# Redesigning an antibody Fv against a thioredoxin domain-containing protein from Pseudomonadota

Target (residues written without a prefix): MLAAALCSAALLAACSHHDAPWQLTDVSGHLPDLDFTLTGDDGKPVTGDAFRGDTTLVYFGYTHCPDVCPETMARLMQVLGKLGPDAQRVRILFVTVDPARDTPQALHDYVGAFDAQHARGLTGSDAQIKGLAQRYRVAYQMEKRDPNGNYDVTHSSAVYIFDAQGHARLLATDQNTPDQIAQDLRRIIEVRS

Starting Fv (heavy chain H: and light chain L:, each numbered sequentially): VH: QVQLVQSGPEVKKPGASVKVSCKASGYTFTDYVISWVRQAPGQGLEWLGWINPDDGVPNYAQKFQGRVTMTTDTSTSTASMELRSLRSDDTAVYYCARDPSGYYDYDDEDDEDDEFPWGQGTLVTVSS VL: DIQMTQSPVSLSASVGDRVTITCRASQSIEGYYNWYQQKPGRAPKLLIYYNGKFQTGGPSRFSGRGSETEFSLTISSLQPEDFATYYCQQSLILPDTFGQGTKLEIK

All structures and binding outcomes here are predictions drawn from a modeled interface, not measurements.

## Step 1: CDR-H1 and CDR-H3

Changing H:aspartate 31 to glutamate, H:aspartate 99 to glycine and H:tyrosine 103 to tryptophan leaves computed binding about level. H:Glu31 preserves a salt bridge to Lys130, and the larger H:Trp103 rests against Lys130 and Tyr140. H:Gly99, however, gives up a salt bridge to Arg137. Gains and losses may cancel, and the starting design remains the baseline.

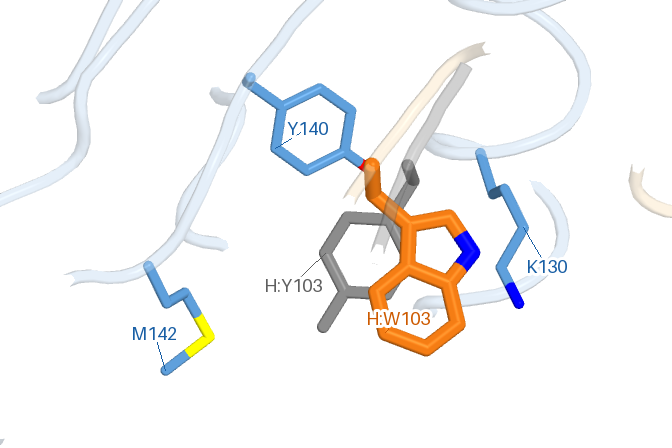
H:tyrosine 103 to tryptophan near Lys130, Tyr140 and Met142, with the old side chain gray, the new one orange and target residues blue. Only one of the repeated predictions is pictured each time, with dashes for its possible hydrogen bonds; the discussion ignores those that don't recur across predictions.

## Step 2: All three light-chain loops

With L:glutamate 30 to lysine, L:asparagine 51 to leucine and L:serine 91 to aspartate, the Fv is far less likely to bind, by the model. Originally L:Glu30 lies against Thr173, L:Ser91 grazes Arg137 and L:Asn51 has no steady partner. The variant cannot be placed reliably, so its contacts offer no explanation. The baseline stays.

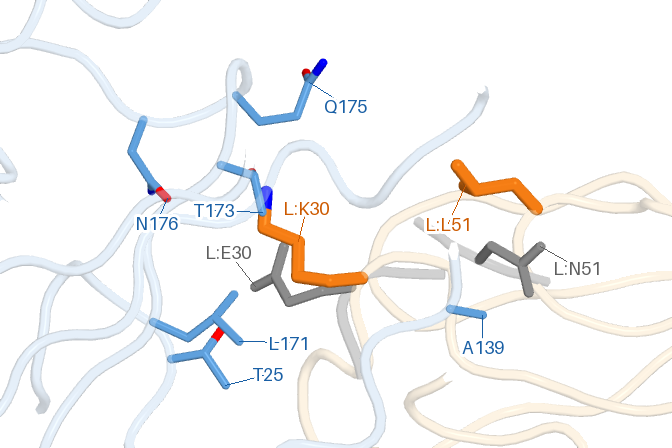
L:glutamate 30 to lysine and L:asparagine 51 to leucine, laid onto the earlier pose, with Ala139, Thr173 and Gln175.

## Step 3: All three light-chain loops

The replacements L:tyrosine 32 to phenylalanine, L:glycine 52 to threonine and L:aspartate 96 to tyrosine rank far lower. Again, no trustworthy pose emerges. The set removes the hydroxyl that bonds to Ser156 and Tyr160, and the L:Asp96 charge that pairs with Arg137. Either loss could matter, while L:Gly52 has no stable contact to lose. None is kept.

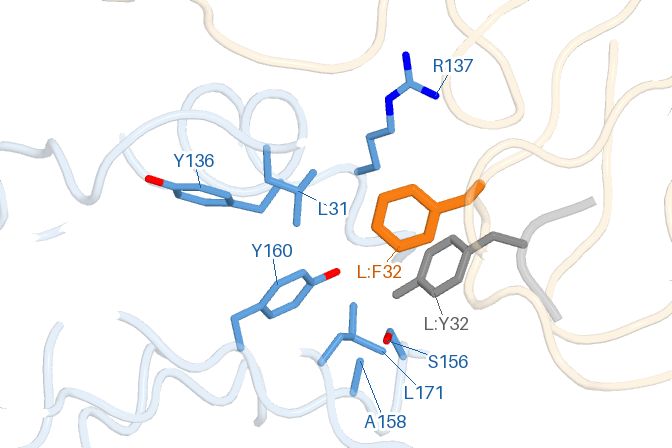
L:tyrosine 32 to phenylalanine among Arg137, Ser156 and Tyr160.

## Step 4: CDR-H2, CDR-H3 and CDR-L2

Combining H:asparagine 52 to leucine, H:aspartate 99 to tyrosine, H:glycine 102 to tyrosine and L:lysine 53 to arginine has a positive predicted effect. H:Gly102 offered only a backbone hydrogen bond to Val138. H:Tyr102 spreads across Gln134, Arg137, Val138 and Ala139, and its backbone bonds to Tyr140. Nearby, H:Tyr104 gains backbone bonds to Tyr140 and Met142, much as neighboring strands pair.

The other new side chains touch little, and the H:Asp99 salt bridge is gone. The added ring and backbone pairing plausibly help, though no replacement is isolated. All four enter the baseline.

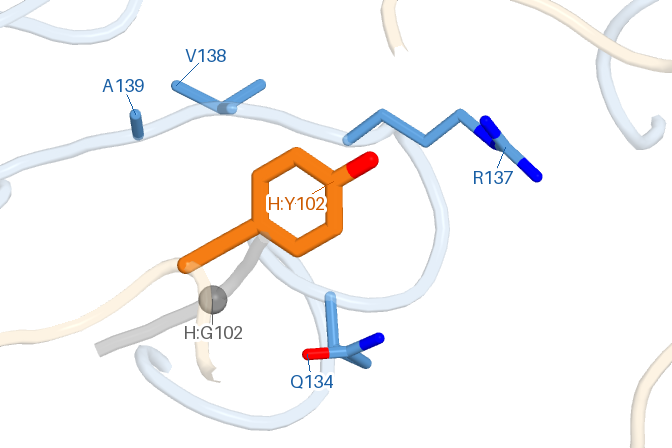
H:glycine 102 to tyrosine beside Gln134, Arg137, Val138 and Ala139.

## Step 5: CDR-H3 and CDR-L3

After H:tyrosine 103 to isoleucine, H:aspartate 105 to valine and L:serine 91 to isoleucine, computed binding goes down sharply. H:Ile103 still meets Lys130 and Tyr140 but trades Met142 for Ala133. H:Val105 loses both Met142 and the salt bridge to Arg145, and H:Asp107 loses contacts with Lys144 and Arg145. L:Ile91 retains a backbone bond to Arg137. A looser hold on this basic patch may contribute, and the baseline stands.

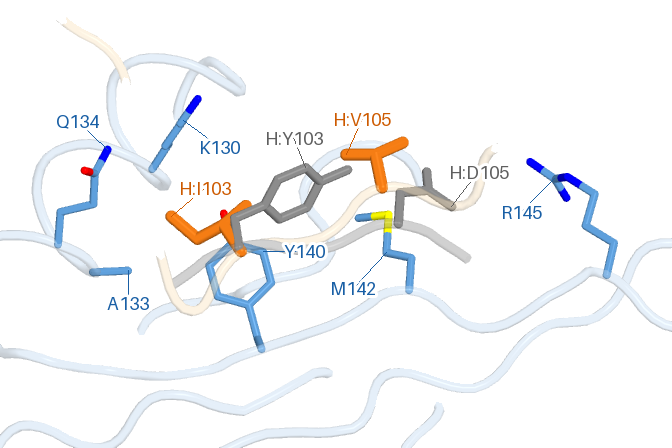
H:tyrosine 103 to isoleucine and H:aspartate 105 to valine near Lys130, Tyr140, Met142 and Arg145.

## Step 6: CDR-H3 and CDR-L1

A variant with H:tyrosine 102 to arginine, H:tyrosine 106 to phenylalanine and L:tyrosine 32 to methionine ranks much lower. The pose shifts, and H:Arg102 lies against Gln141, leaving the surface the ring covered. H:Phe106 and H:Tyr104 lose their backbone bonds to the target, while L:Met32 trades Ala139 for Arg137. Disrupted strand pairing is a possible cause. The set is dropped.

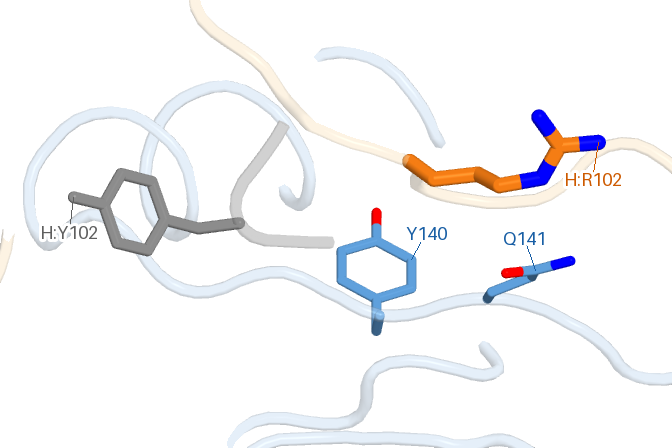
H:tyrosine 102 to arginine near Tyr140 and Gln141, with the old binder laid onto the new pose.

## Step 7: CDR-H3 and CDR-L2

For H:tyrosine 102 to glycine, H:aspartate 105 to serine and L:tyrosine 50 to valine, the predicted effect is strongly negative. H:Gly102 keeps the backbone bond to Tyr140 but has no side chain to bury. H:Ser105 loses Met142 and Arg145, and L:Val50 no longer reaches Ala139. Each removes contact, so the cost cannot be divided among them. The baseline is unchanged.

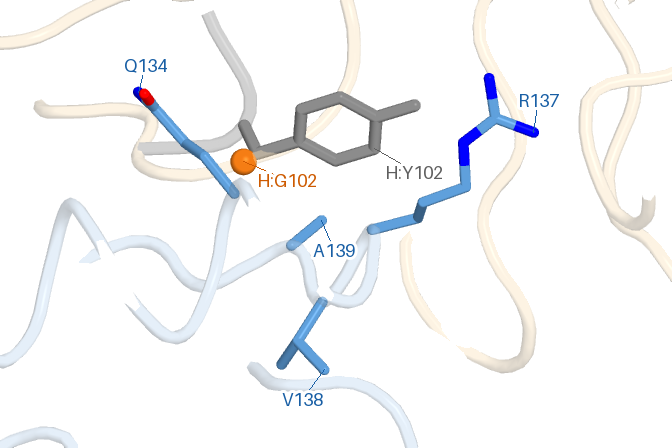
H:tyrosine 102 to glycine, shown with Gln134, Arg137, Val138 and Ala139.

## Step 8: CDR-L3

On its own, L:serine 91 to threonine makes the Fv less likely to bind, by the model. The backbone bond to Arg137 survives the added methyl group, and L:Tyr32 and L:Leu92 even gain contacts. These changes do not explain the decline. The baseline keeps serine.

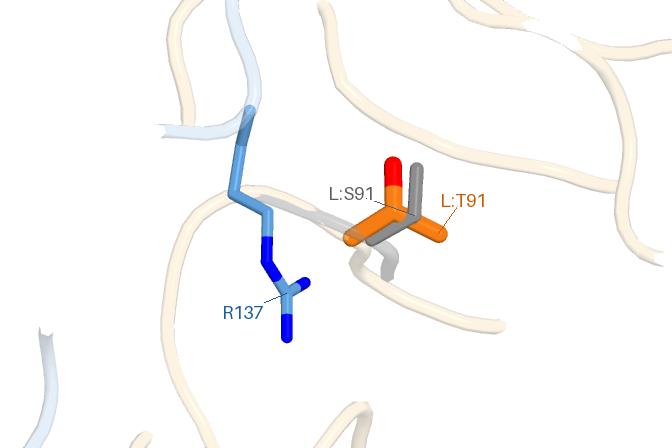
L:serine 91 to threonine next to Arg137.

## Step 9: CDR-H3

The single replacement H:tyrosine 106 to arginine sends computed binding far down. Yet H:Arg106 keeps the backbone bond to Met142 and the contacts with Glu143 and Lys144, adding Gln141 and a salt bridge to Glu143. The contacts alone do not account for this. Perhaps a flexible positive side chain is costly near Lys144 and Arg145. Tyrosine stays.

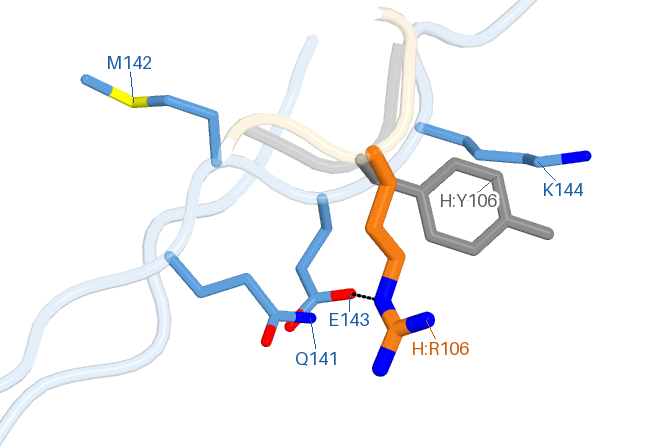
H:tyrosine 106 to arginine alongside Gln141, Met142, Glu143 and Lys144.

## Step 10: CDR-L3

With L:leucine 92 to phenylalanine, the design ranks higher. Leucine only brushes Leu31 and Arg137, whereas the ring settles against Ala158, Leu171 and Thr173. A broader hydrophobic side chain probably covers this largely nonpolar patch better. Elsewhere, H:Asp55 gains a salt bridge to Arg135, though L:Glu68 comes near the like-charged Asp174. This variant becomes the baseline.

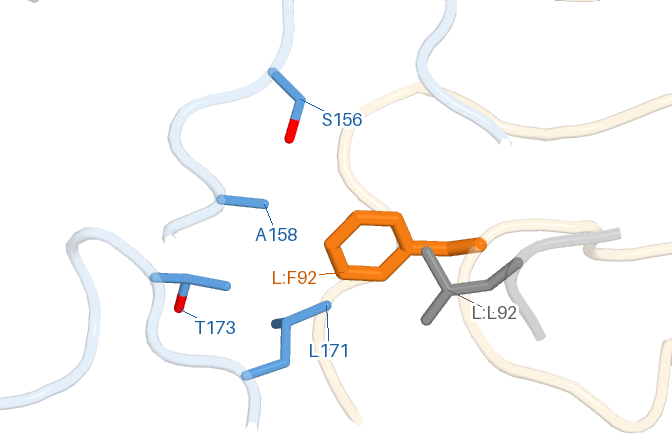
L:leucine 92 to phenylalanine with Ser156, Ala158, Leu171 and Thr173.

## Step 11: CDR-L1

Replacing L:tyrosine 32 with serine has an essentially neutral predicted effect. Tyrosine hydrogen-bonds to the backbone of Arg137 and Ala139 and touches Ser156, while the short serine makes no lasting contact. Those interactions evidently add little net benefit in this baseline, which is retained.

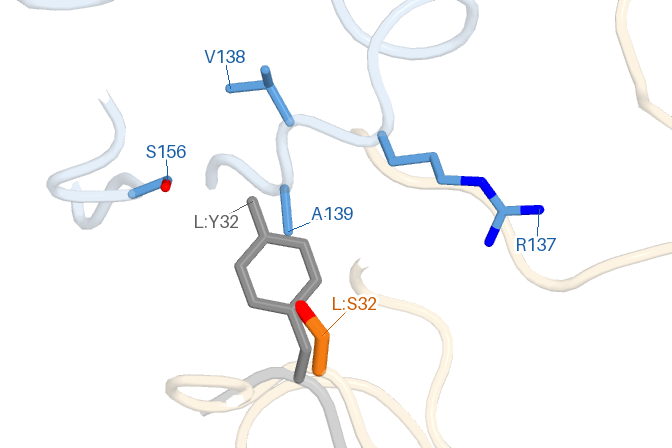
L:tyrosine 32 to serine near Arg137, Val138, Ala139 and Ser156.

## Step 12: CDR-H3 and the light-chain loops

Together, H:tyrosine 102 to glycine, L:tyrosine 32 to tryptophan, L:arginine 53 to lysine and L:phenylalanine 92 to glycine make binding much less likely, by the model. The glycines strip the rings from the Gln134–Ala139 surface and the Leu171 patch, and the pose moves. L:Lys53 trades a hydrogen bond to Gln141 for contact with Thr154, while L:Trp32 stays beside Arg137 and Ala139. The lost rings are plausible causes. Nothing is carried forward.

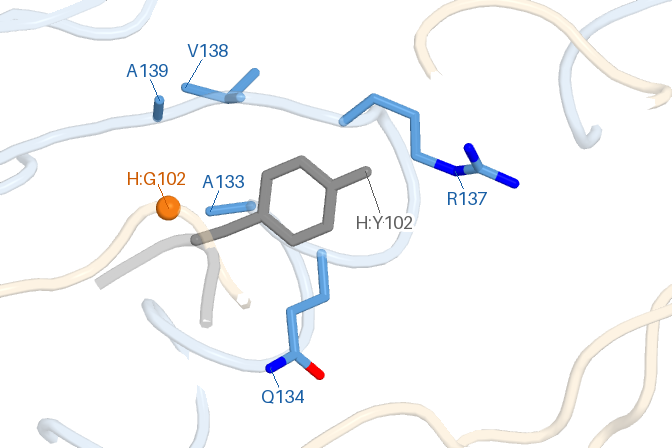
H:tyrosine 102 to glycine opposite Ala133, Gln134, Arg137, Val138 and Ala139.

## Step 13: CDR-L3

Computed binding goes up with L:serine 91 to threonine, L:isoleucine 93 to leucine and L:leucine 94 to phenylalanine. L:Leu93 moves from Thr25 and Leu171 to Val27, His30 and Leu31, and makes a backbone bond to Arg137 as L:Thr91 loses its own. L:Phe94 extends leucine's contacts with His30 and Arg137 to Leu31 and Pro32, and its backbone bonds to His30.

Threonine alone ranked lower in step 8, so the gain probably comes from its neighbors fitting this mostly nonpolar loop, or from the combination. All three join the baseline.

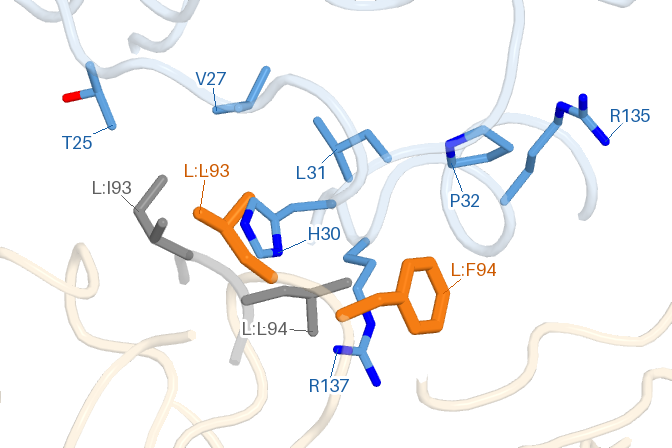
L:leucine 94 to phenylalanine and L:isoleucine 93 to leucine near Val27, His30, Leu31, Pro32 and Arg137.

## Step 14: CDR-H1

The predicted effect of H:valine 33 to glycine is negative. Valine sits against Gln134, which glycine hardly reaches. Although H:Leu52 gains contacts, H:Tyr102 loses Gln134, Val138 and its hydrogen bond to Arg137. This suggests that valine helps position the ring, and the baseline keeps it.

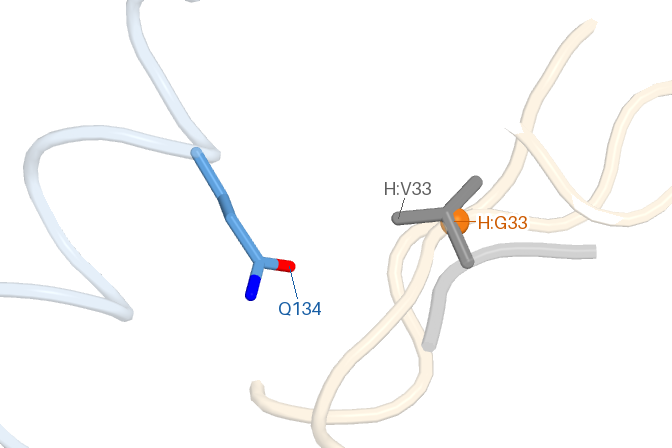
H:valine 33 to glycine beside Gln134.

## Step 15: CDR-H3, CDR-L1 and CDR-L2

Making H:tyrosine 103 to glutamate, L:tyrosine 32 to valine and L:phenylalanine 54 to tyrosine leaves the ranking about the same. H:Glu103 exchanges contact with Met142 for a salt bridge to Lys130. L:Val32 loses tyrosine's hydrogen bonds, while L:Glu30 gains bonds to Ser156 and Ser157. L:Tyr54, like phenylalanine, has no steady partner. The exchanges seem to balance, and the baseline holds.

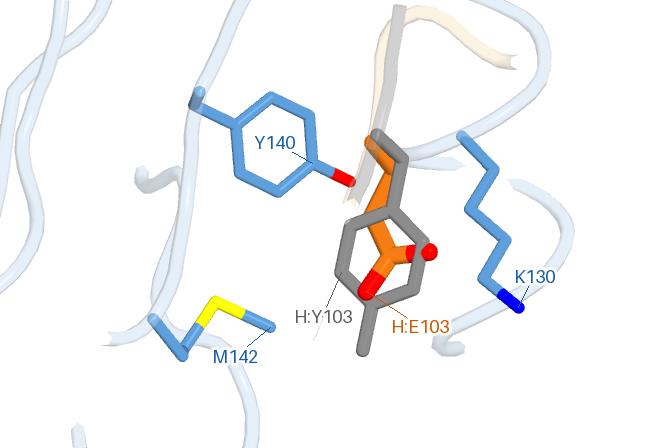
H:tyrosine 103 to glutamate with Lys130, Tyr140 and Met142.

## Step 16: CDR-H3, CDR-L1 and CDR-L3

The set of H:tyrosine 104 to leucine, L:tyrosine 32 to phenylalanine and L:isoleucine-derived leucine 93 to valine ranks far lower. H:Leu104 preserves tyrosine's contacts, and L:Phe32 loses hydrogen bonds that step 11 suggests are dispensable. The shorter L:Val93 keeps only His30, losing Val27, Leu31 and its backbone bond to Arg137. H:Tyr99 and H:Tyr102 also stop bonding to Arg137. These losses may explain the fall, and the set is discarded.

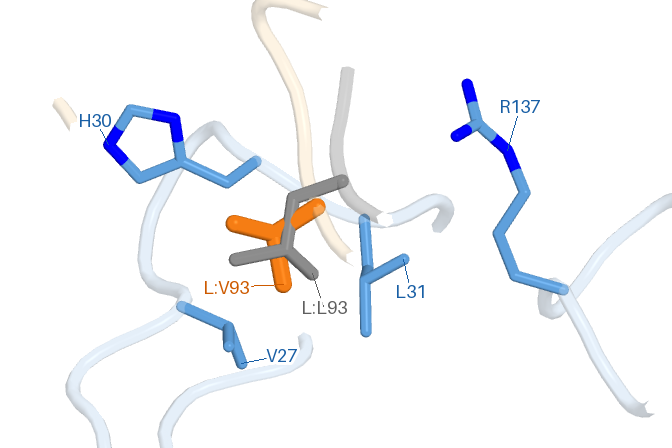
L:leucine 93 to valine near Val27, His30, Leu31 and Arg137.

## The resulting design

The best design carries the replacements from steps 4, 10 and 13. It ranks far higher than the start, with a confidently predicted interface.

Its sequence: VH: QVQLVQSGPEVKKPGASVKVSCKASGYTFTDYVISWVRQAPGQGLEWLGWILPDDGVPNYAQKFQGRVTMTTDTSTSTASMELRSLRSDDTAVYYCARYPSYYYDYDDEDDEDDEFPWGQGTLVTVSS VL: DIQMTQSPVSLSASVGDRVTITCRASQSIEGYYNWYQQKPGRAPKLLIYYNGRFQTGGPSRFSGRGSETEFSLTISSLQPEDFATYYCQQTFLFPDTFGQGTKLEIK

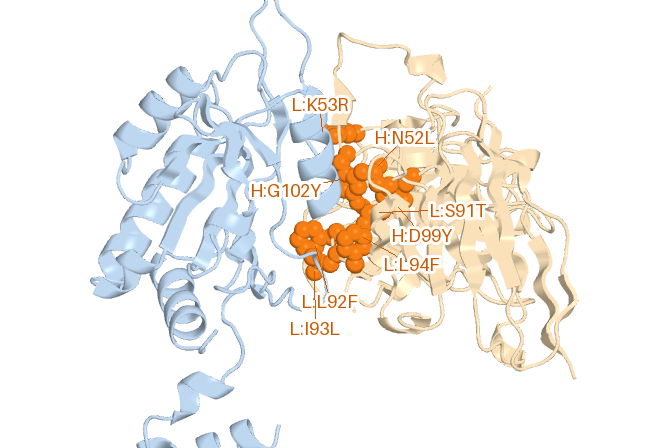
The final complex, with the target pale blue, the binder pale orange and side chains that differ from the start as orange spheres.

## What this target wants

The predictions favor a CDR-H3 that runs along Tyr140–Met142, pairing through the backbones of H:Tyr102, H:Tyr104 and H:Tyr106. They favor a ring at H:102 to cover Gln134 and Arg137–Ala139, with H:Val33 also against Gln134, and acidic H:Asp105 and H:Asp107 facing Arg145. Arg137 is a hub, held by H:Trp50, H:Tyr99, H:Tyr102 and the charge of L:Asp96.

In CDR-L3, the model prefers large hydrophobic side chains: L:Phe92 against Leu171, with L:Leu93 and L:Phe94 over Val27 and His30–Pro32. The support is most direct for L:Phe92, which was tested alone.

Some positions look more flexible. L:32 tolerates serine, and level-ranking combinations include valine there and tryptophan or glutamate at H:103.

The predictions argue against arginine at H:106, glycine at H:33 and threonine at L:91 by itself. Removing the H:102 ring or the H:105 charge, or shortening L:92 or L:93, also looks risky, although these were tested only in combinations.